# Shaping a minibinder against Proteus mirabilis hemagglutinin

The starting design is a 71-residue minibinder that lays one strand alongside a strand of its target, hemagglutinin from Proteus mirabilis, and rests a helix on the neighbouring surface. All structures and binding effects described here are computed predictions, not measurements.

Target sequence: MNNKEAQADTIINEITGDQISFLNGNIHVIGKMAHVIIANPNGIECYQCSASDVTGFTLISGYTKNQGSDFFLSNRNYVYINDVRIFSRVAKNINIISNEVYLEGGIYGNVNDLNITSGLVTYNPQLENKVNSYGRISFFDGFDAYLNKINIKHGYGEIYFDKEAYRIIERKLNINSLFGK

Starting design: MRYLIFDEDGNLVNTIIFEGKISPLSKVALLLVLKEGYKVVIEVEEEDYEAFKKFLKEEGISDEDVELVIV

A model of the two together, with the target as the first chain:
Amino acid sequence: MNNKEAQADTIINEITGDQISFLNGNIHVIGKMAHVIIANPNGIECYQCSASDVTGFTLISGYTKNQGSDFFLSNRNYVYINDVRIFSRVAKNINIISNEVYLEGGIYGNVNDLNITSGLVTYNPQLENKVNSYGRISFFDGFDAYLNKINIKHGYGEIYFDKEAYRIIERKLNINSLFGK
Amino acid sequence: MRYLIFDEDGNLVNTIIFEGKISPLSKVALLLVLKEGYKVVIEVEEEDYEAFKKFLKEEGISDEDVELVIV
Repeated sequence: MNNKEAQADTIINEITGDQISFLNGNIHVIGKMAHVIIANPNGIECYQCSASDVTGFTLISGYTKNQGSDFFLSNRNYVYINDVRIFSRVAKNINIISNEVYLEGGIYGNVNDLNITSGLVTYNPQLENKVNSYGRISFFDGFDAYLNKINIKHGYGEIYFDKEAYRIIERKLNINSLFGK
Repeated sequence: MRYLIFDEDGNLVNTIIFEGKISPLSKVALLLVLKEGYKVVIEVEEEDYEAFKKFLKEEGISDEDVELVIV
């Protein structure tokens, strides 16, 4: 059996240079819908960025492996969100995978779940090294989310809630996922 | 306020920081952490101490699992 049949079309934009990815426009998949993965070990900043006709939208401050089915994180990276929007008729997931995650501004459009993974060691048999990364997730006062659930998988590090962030978390956060593996 | 979260071996494995006062979120977060078997030191300011103390008592939370400290 082909173990990759559940991963239909995936578009991976993996950065090999030394600059952050600064996203401030619309990523529009033309033709057959696909899961879009932006991977940049230097970091990713979304300033009013958006994605159209995606089956999912994933931001990784790190590296991908196995055509995007696996990843591992870099110690010196972050994902910063200040407004992101999904344009889709059916709600889609946004996935953030990064040692540091900074959430300010809104998550808008037709979004199902926001899935955040930080501070976890990902097994990588080719490197044979385990990376224990101190993770940080910050929910700032400007954060707002129009979505179903916020799921957090955070193994080691720090989670910060700014004073006004608790109002949004009370409506949307799936607490059962706060320390899940 | 903040929660210092220790595993069964006594290692500090996580810190959760809340800039606001005690809230439904901070209460549920504590219960979730304890359900997973962690130990917690809660660092609060004096004005929040009694609210947390009352909450811990109402939930029957053992002093062996949570230490409440004024900072």

The binder's second strand and the loop after it form backbone hydrogen bonds with target G157, I159 and F161. Its first helix covers target residues including Y166, I169 and I175, while side chains from the helix and the first two strands meet target F179.

Each round makes one mutation in the parent, the best design so far. Residues numbered up to 71 here are the binder's, and higher numbers are the target's.

## The paired strand and the helix

Round 1. What does I17L do in the binder's second strand?

Prediction: Binding is expected to be far weaker. I17 lies against target E158 and Y160 while its backbone pairs with I159 and F161. With leucine, no reliable binding arrangement emerges. Isoleucine branches next to the backbone and favors strands, which may help maintain this pairing. I17 stays.

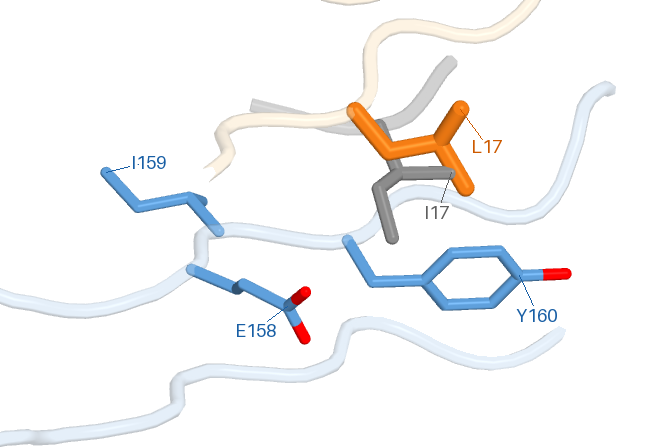
I17L beside target E158, I159 and Y160, with the old side chain gray, the new one orange and target residues blue. The close-ups each come from a single predicted structure, whose polar contacts are dashed; the text counts only contacts that most of the models share.

Round 2. How does L32K fare in the first helix?

Prediction: This variant is expected to be a much stronger binder. Like leucine, lysine rests against target I175 and N176, but it adds a hydrogen bond to the N176 backbone. Its long carbon stem and charged tip probably suit this partly polar site. Elsewhere, binder V13 gains contact with target Y156, and the L25 backbone bonds to target E170. The L32K design becomes the parent.

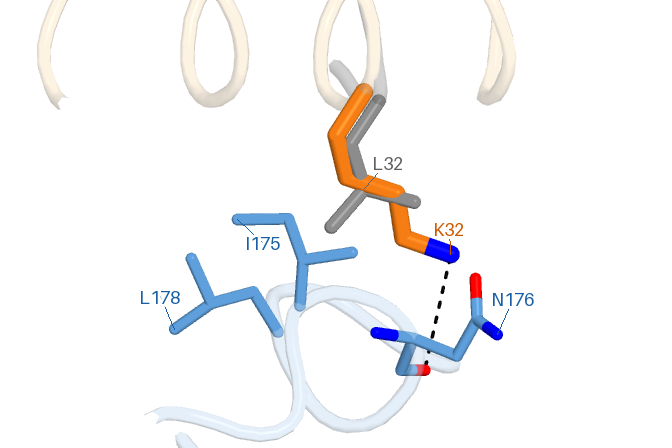
L32K with target I175, N176 and L178.

## Around target Y166 and F179

Round 3. What follows from S23M, in the loop before the first helix?

Prediction: Modelled affinity decreases sharply. Serine sits against target Y166, whereas methionine finds no lasting contact. The binder shifts, losing contacts with target F179, Y156 and G155. The longer side chain may be unable to reproduce serine's close fit, and S23 is kept.

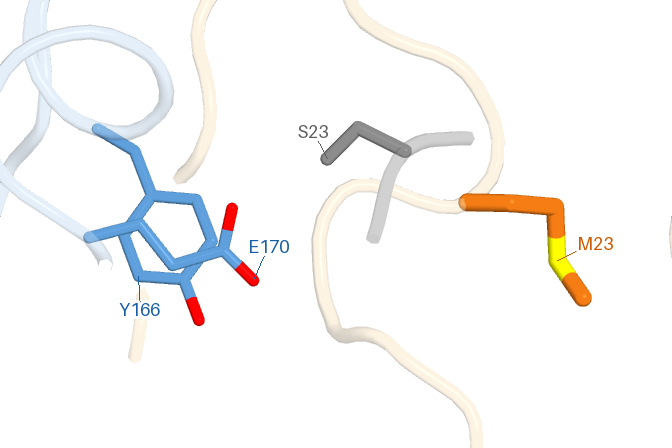
S23M with target Y166 and E170.

Round 4. Does Y38Q, in a loop beyond the helix, make a difference?

Prediction: Computed binding is essentially unchanged. Glutamine gives up tyrosine's contact with target K181. Binder V13 also leaves Y156, and N14 loses hydrogen bonds to H154 and G155. These contacts seem dispensable in this variant, but with no gain, the parent stands.

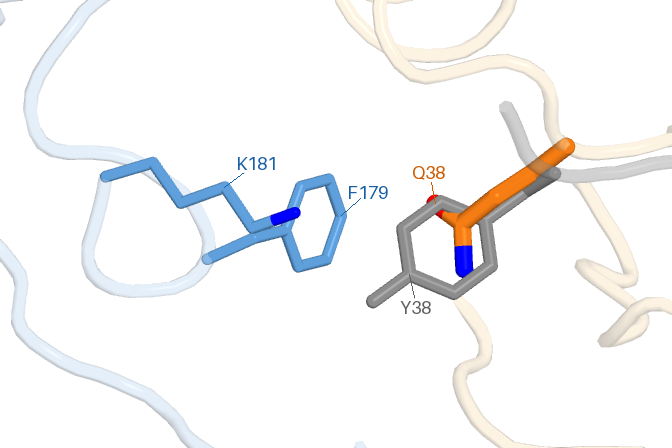
Y38Q with target F179 and K181.

Round 5. What happens with I5N in the first strand?

Prediction: Expected affinity is far lower. I5 presses against the ring of target F179, and the asparagine variant cannot be placed on the target with confidence. A polar amide probably fits poorly in this hydrophobic cluster and might also unsettle the binder's fold. I5 remains.

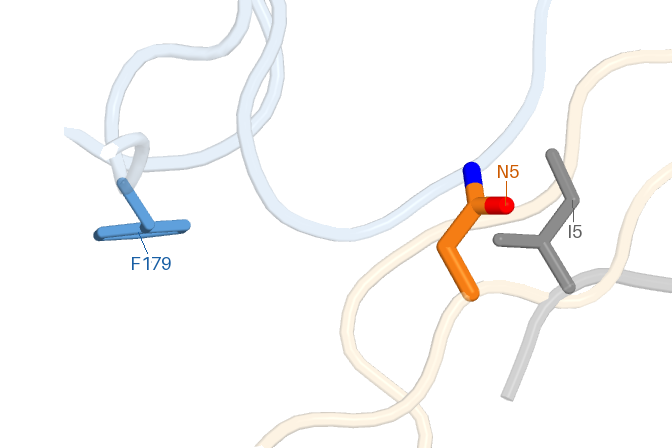
I5N with target F179.

## The helix and the loop leading into it

Round 6. How does the loop respond to K21I?

Prediction: The variant is expected to be a much weaker binder, so K21 stays. Lysine only grazes target Y166, and isoleucine makes no consistent contact. So small a difference in contacts does not explain the loss.

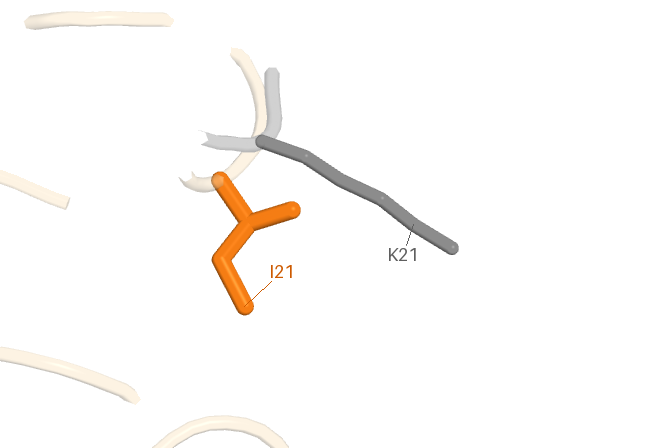
K21I, with no target residue near enough to be drawn.

Round 7. What is the effect of K32G in the helix?

Prediction: Modelled binding is greatly reduced. Glycine merely brushes target N176, giving up lysine's hydrogen bond and its packing against I175 and N176. Other contacts rearrange: binder I16 trades F179 for I159, for example, and V13 loses its backbone pairing with G157. The missing side chain and glycine's tendency to loosen helices may both contribute. K32 is retained.

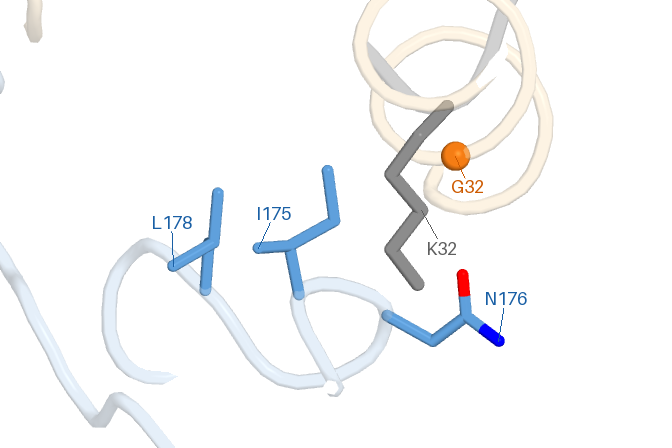
K32G with target I175, N176 and L178.

Round 8. What does S23A do in the loop?

Prediction: Computed affinity decreases steeply. The parent's serine touches target Y166, but the alanine variant has no dependable placement. Since both a smaller and a larger nonpolar replacement fare badly, bulk alone is an unlikely explanation. Serine's hydroxyl may help shape the entry to the helix, and S23 again stays.

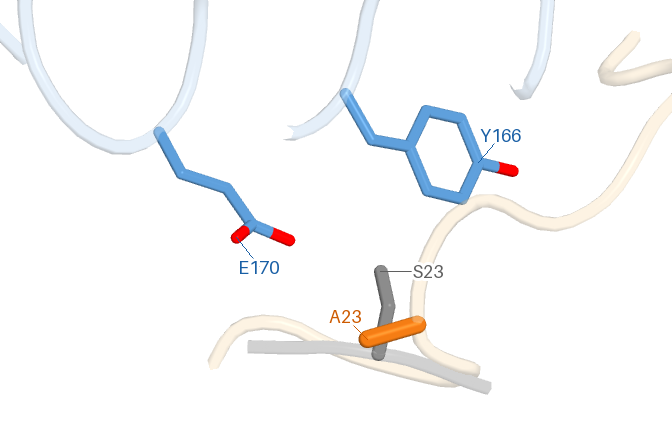
S23A laid onto the parent's pose, with target Y166 and E170.

Round 9. How does E19Q fare, just after the second strand?

Prediction: Expected affinity is about the same. Glutamine preserves the hydrogen bond to target Y160, the packing against Y160 and D162, and the backbone bonds to F161 and Y166. It removes a negative charge close to the negative D162, but that repulsion apparently costs little. The parent keeps E19.

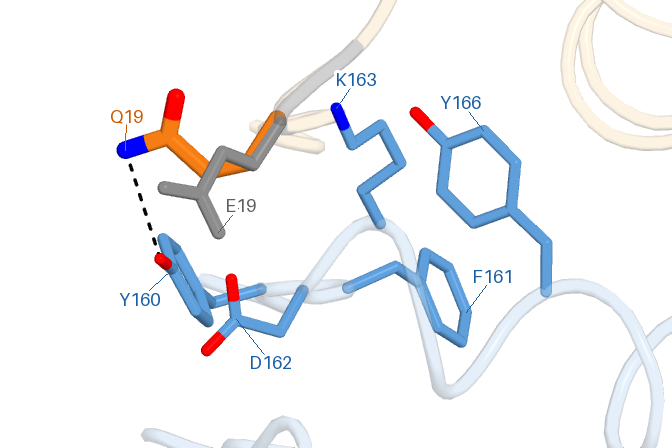
E19Q with target Y160, F161, D162, K163 and Y166.

Round 10. What comes of G20E, one step along the loop?

Prediction: This design is expected to be a far weaker binder. Glycine lightly touches target K163 and Y166, and with glutamate no convincing complex forms. Although the nearby lysine offers an opposite charge, the loop may not accommodate a long, charged side chain. G20 is kept.

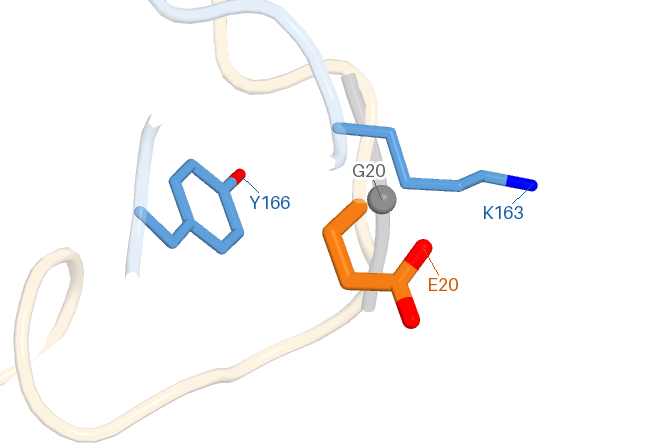
G20E with target K163 and Y166.

Round 11. Does P24N, at the start of the helix, change anything?

Prediction: Modelled binding holds roughly level. Proline leans on target E170, while asparagine only skims it. Neither that packing nor proline's rigid ring appears essential. The mutation is not carried forward.

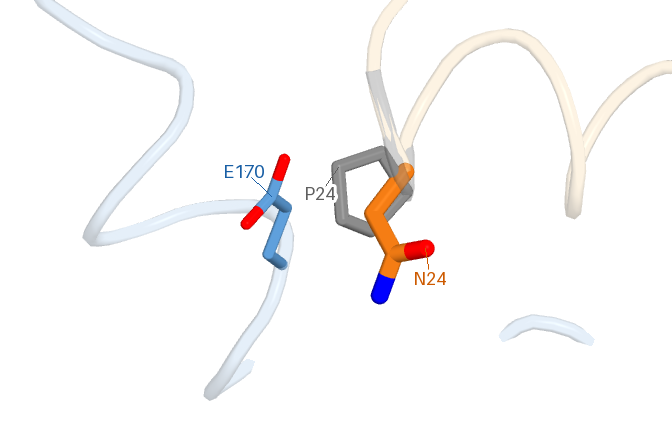
P24N with target E170.

Round 12. How does the loop respond to G20S?

Prediction: Computed affinity is essentially unchanged. Serine settles against target Y166, which glycine hardly reaches. Meanwhile binder F18 and E19 lose contacts with Y166, and E19 gains one with K163, so the changes may cancel. Together with G20E, this suggests room for a small neutral residue. The parent remains as it is.

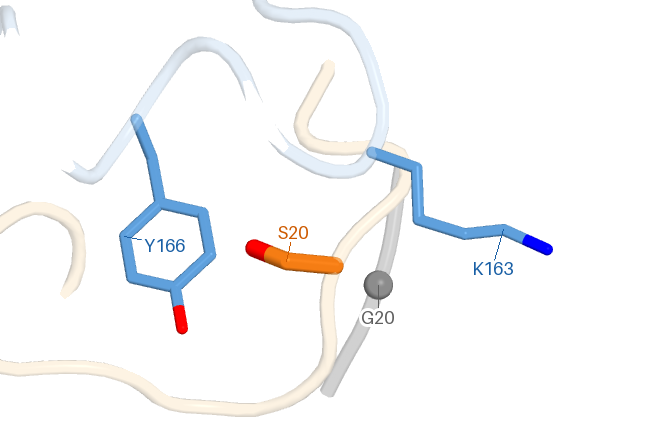
G20S with target K163 and Y166.

## The loop near target K181 and the paired strand

Round 13. What does Y38R do in the loop beyond the helix?

Prediction: Expected affinity is much lower, and Y38 stays. Tyrosine lies against target K181, while the arginine variant has no trustworthy bound position. Glutamine is tolerated here, so losing the ring is probably not the cause. Repulsion between arginine and the positive K181 is more plausible.

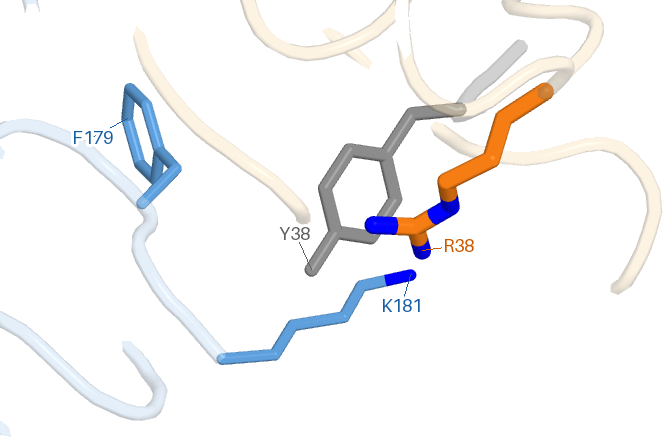
Y38R laid onto the parent's pose, with target F179 and K181.

Round 14. What is the effect of T15Y in the second strand?

Prediction: Modelled binding is reduced. Tyrosine keeps threonine's backbone bonds to target G157 and I159 and adds packing against E158, while binder E36 gains contact with F179. These added contacts do not account for the decline. The mutation is set aside.

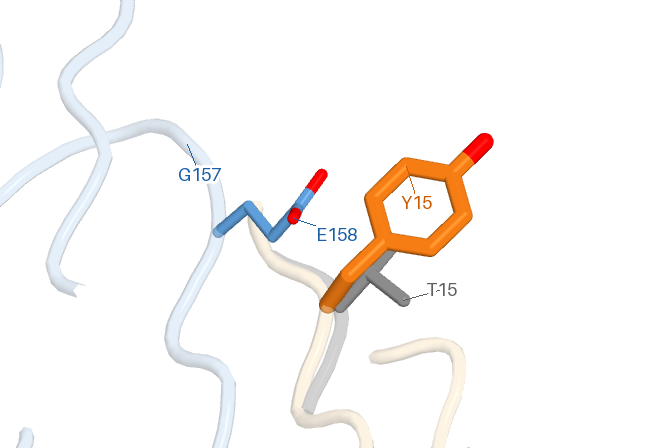
T15Y with target G157 and E158.

Round 15. How does T15R fare at the same position?

Prediction: Computed affinity increases. Arginine preserves the backbone pairing, lies along target E158 and forms a hydrogen bond to Y134, although binder V13 loses contact with Y156. Tyrosine also reaches E158, so the benefit more likely comes from the new hydrogen bond or from positive charge beside that acidic residue. T15R joins L32K in the parent.

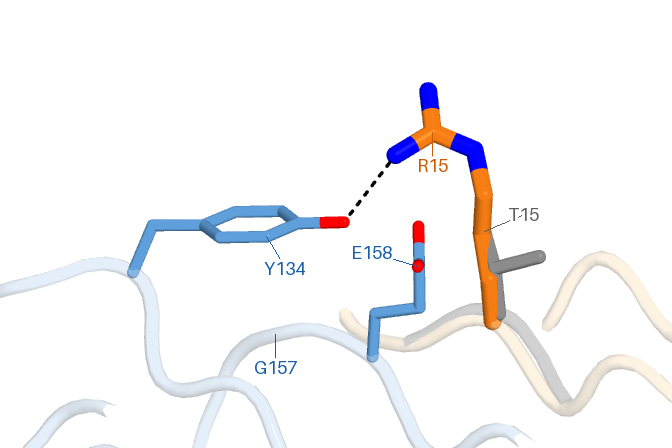
T15R with target Y134, G157 and E158.

## Around target F161

Round 16. What happens with L25V in the first helix?

Prediction: The variant is expected to be a much weaker binder. L25 nestles among target F161, Y166, I169 and E170, and its backbone bonds to E170. With valine, the binder's placement becomes uncertain. Valine is shorter and less suited to helices, so it may leave this largely hydrophobic patch underfilled. L25 stays.

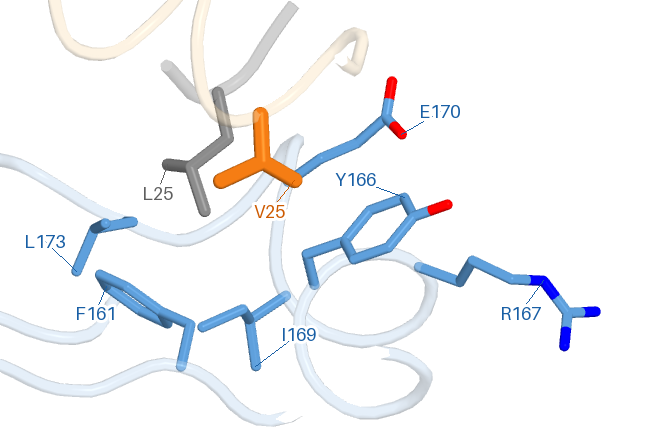
L25V with target F161, Y166, R167, I169, E170 and L173.

Round 17. What follows from E19H, just after the second strand?

Prediction: Modelled affinity is far lower. Glutamate hydrogen-bonds to target Y160 and rests against Y160 and D162, while its backbone bonds to F161, K163 and Y166. Histidine yields no well-defined complex. Because glutamine is tolerated, the ring's shape is a likelier cause than the loss of charge. E19 is retained.

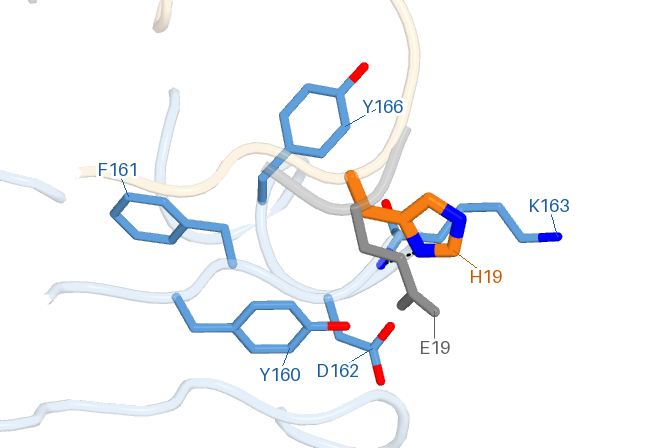
E19H with target Y160, F161, D162, K163 and Y166.

## The whole interface

The best design carries T15R and L32K, and its predicted affinity is far higher than that of the starting design. Its interface is modelled with confidence. In this complex K32 lies against target I175, N176 and L178, though its earlier hydrogen bond to N176 is no longer seen.

Final design: MRYLIFDEDGNLVNRIIFEGKISPLSKVALLKVLKEGYKVVIEVEEEDYEAFKKFLKEEGISDEDVELVIV

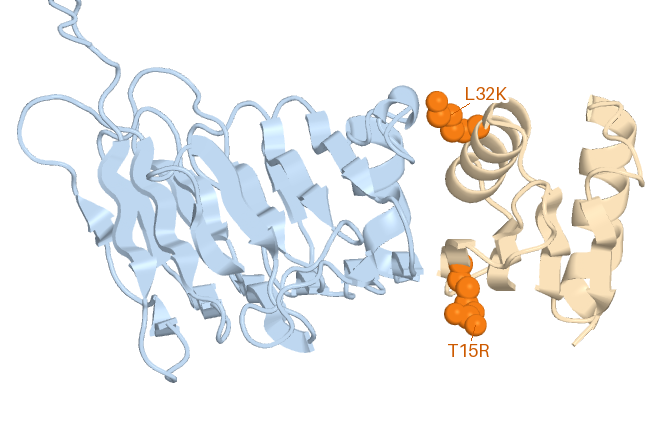
The final complex, with the target pale blue, the binder pale orange and the side chains changed by T15R and L32K as orange spheres.

The predictions favor a binder that pairs a strand with target G157 to F161 and covers the adjoining surface with hydrophobic side chains: isoleucine at 17 against Y160, isoleucine at 5 against F179, and leucine at 25 among F161, Y166 and I169. They also favor long, positively charged side chains at two sites, arginine at 15 near target Y134 and E158, and lysine at 32 near I175 and N176.

In the loop between strand and helix, the predicted preference is for glutamate or glutamine at 19, glycine or serine at 20, lysine over isoleucine at 21, and serine at 23. Position 24 accepts asparagine, and 38 accepts glutamine. The predictions disfavor asparagine at 5, tyrosine at 15, histidine at 19, glutamate at 20, alanine or methionine at 23, glycine at 32 and arginine at 38. Even swaps between similar hydrophobic residues, I17L and L25V, carry large predicted costs, so side-chain shape deserves as much care as chemical class.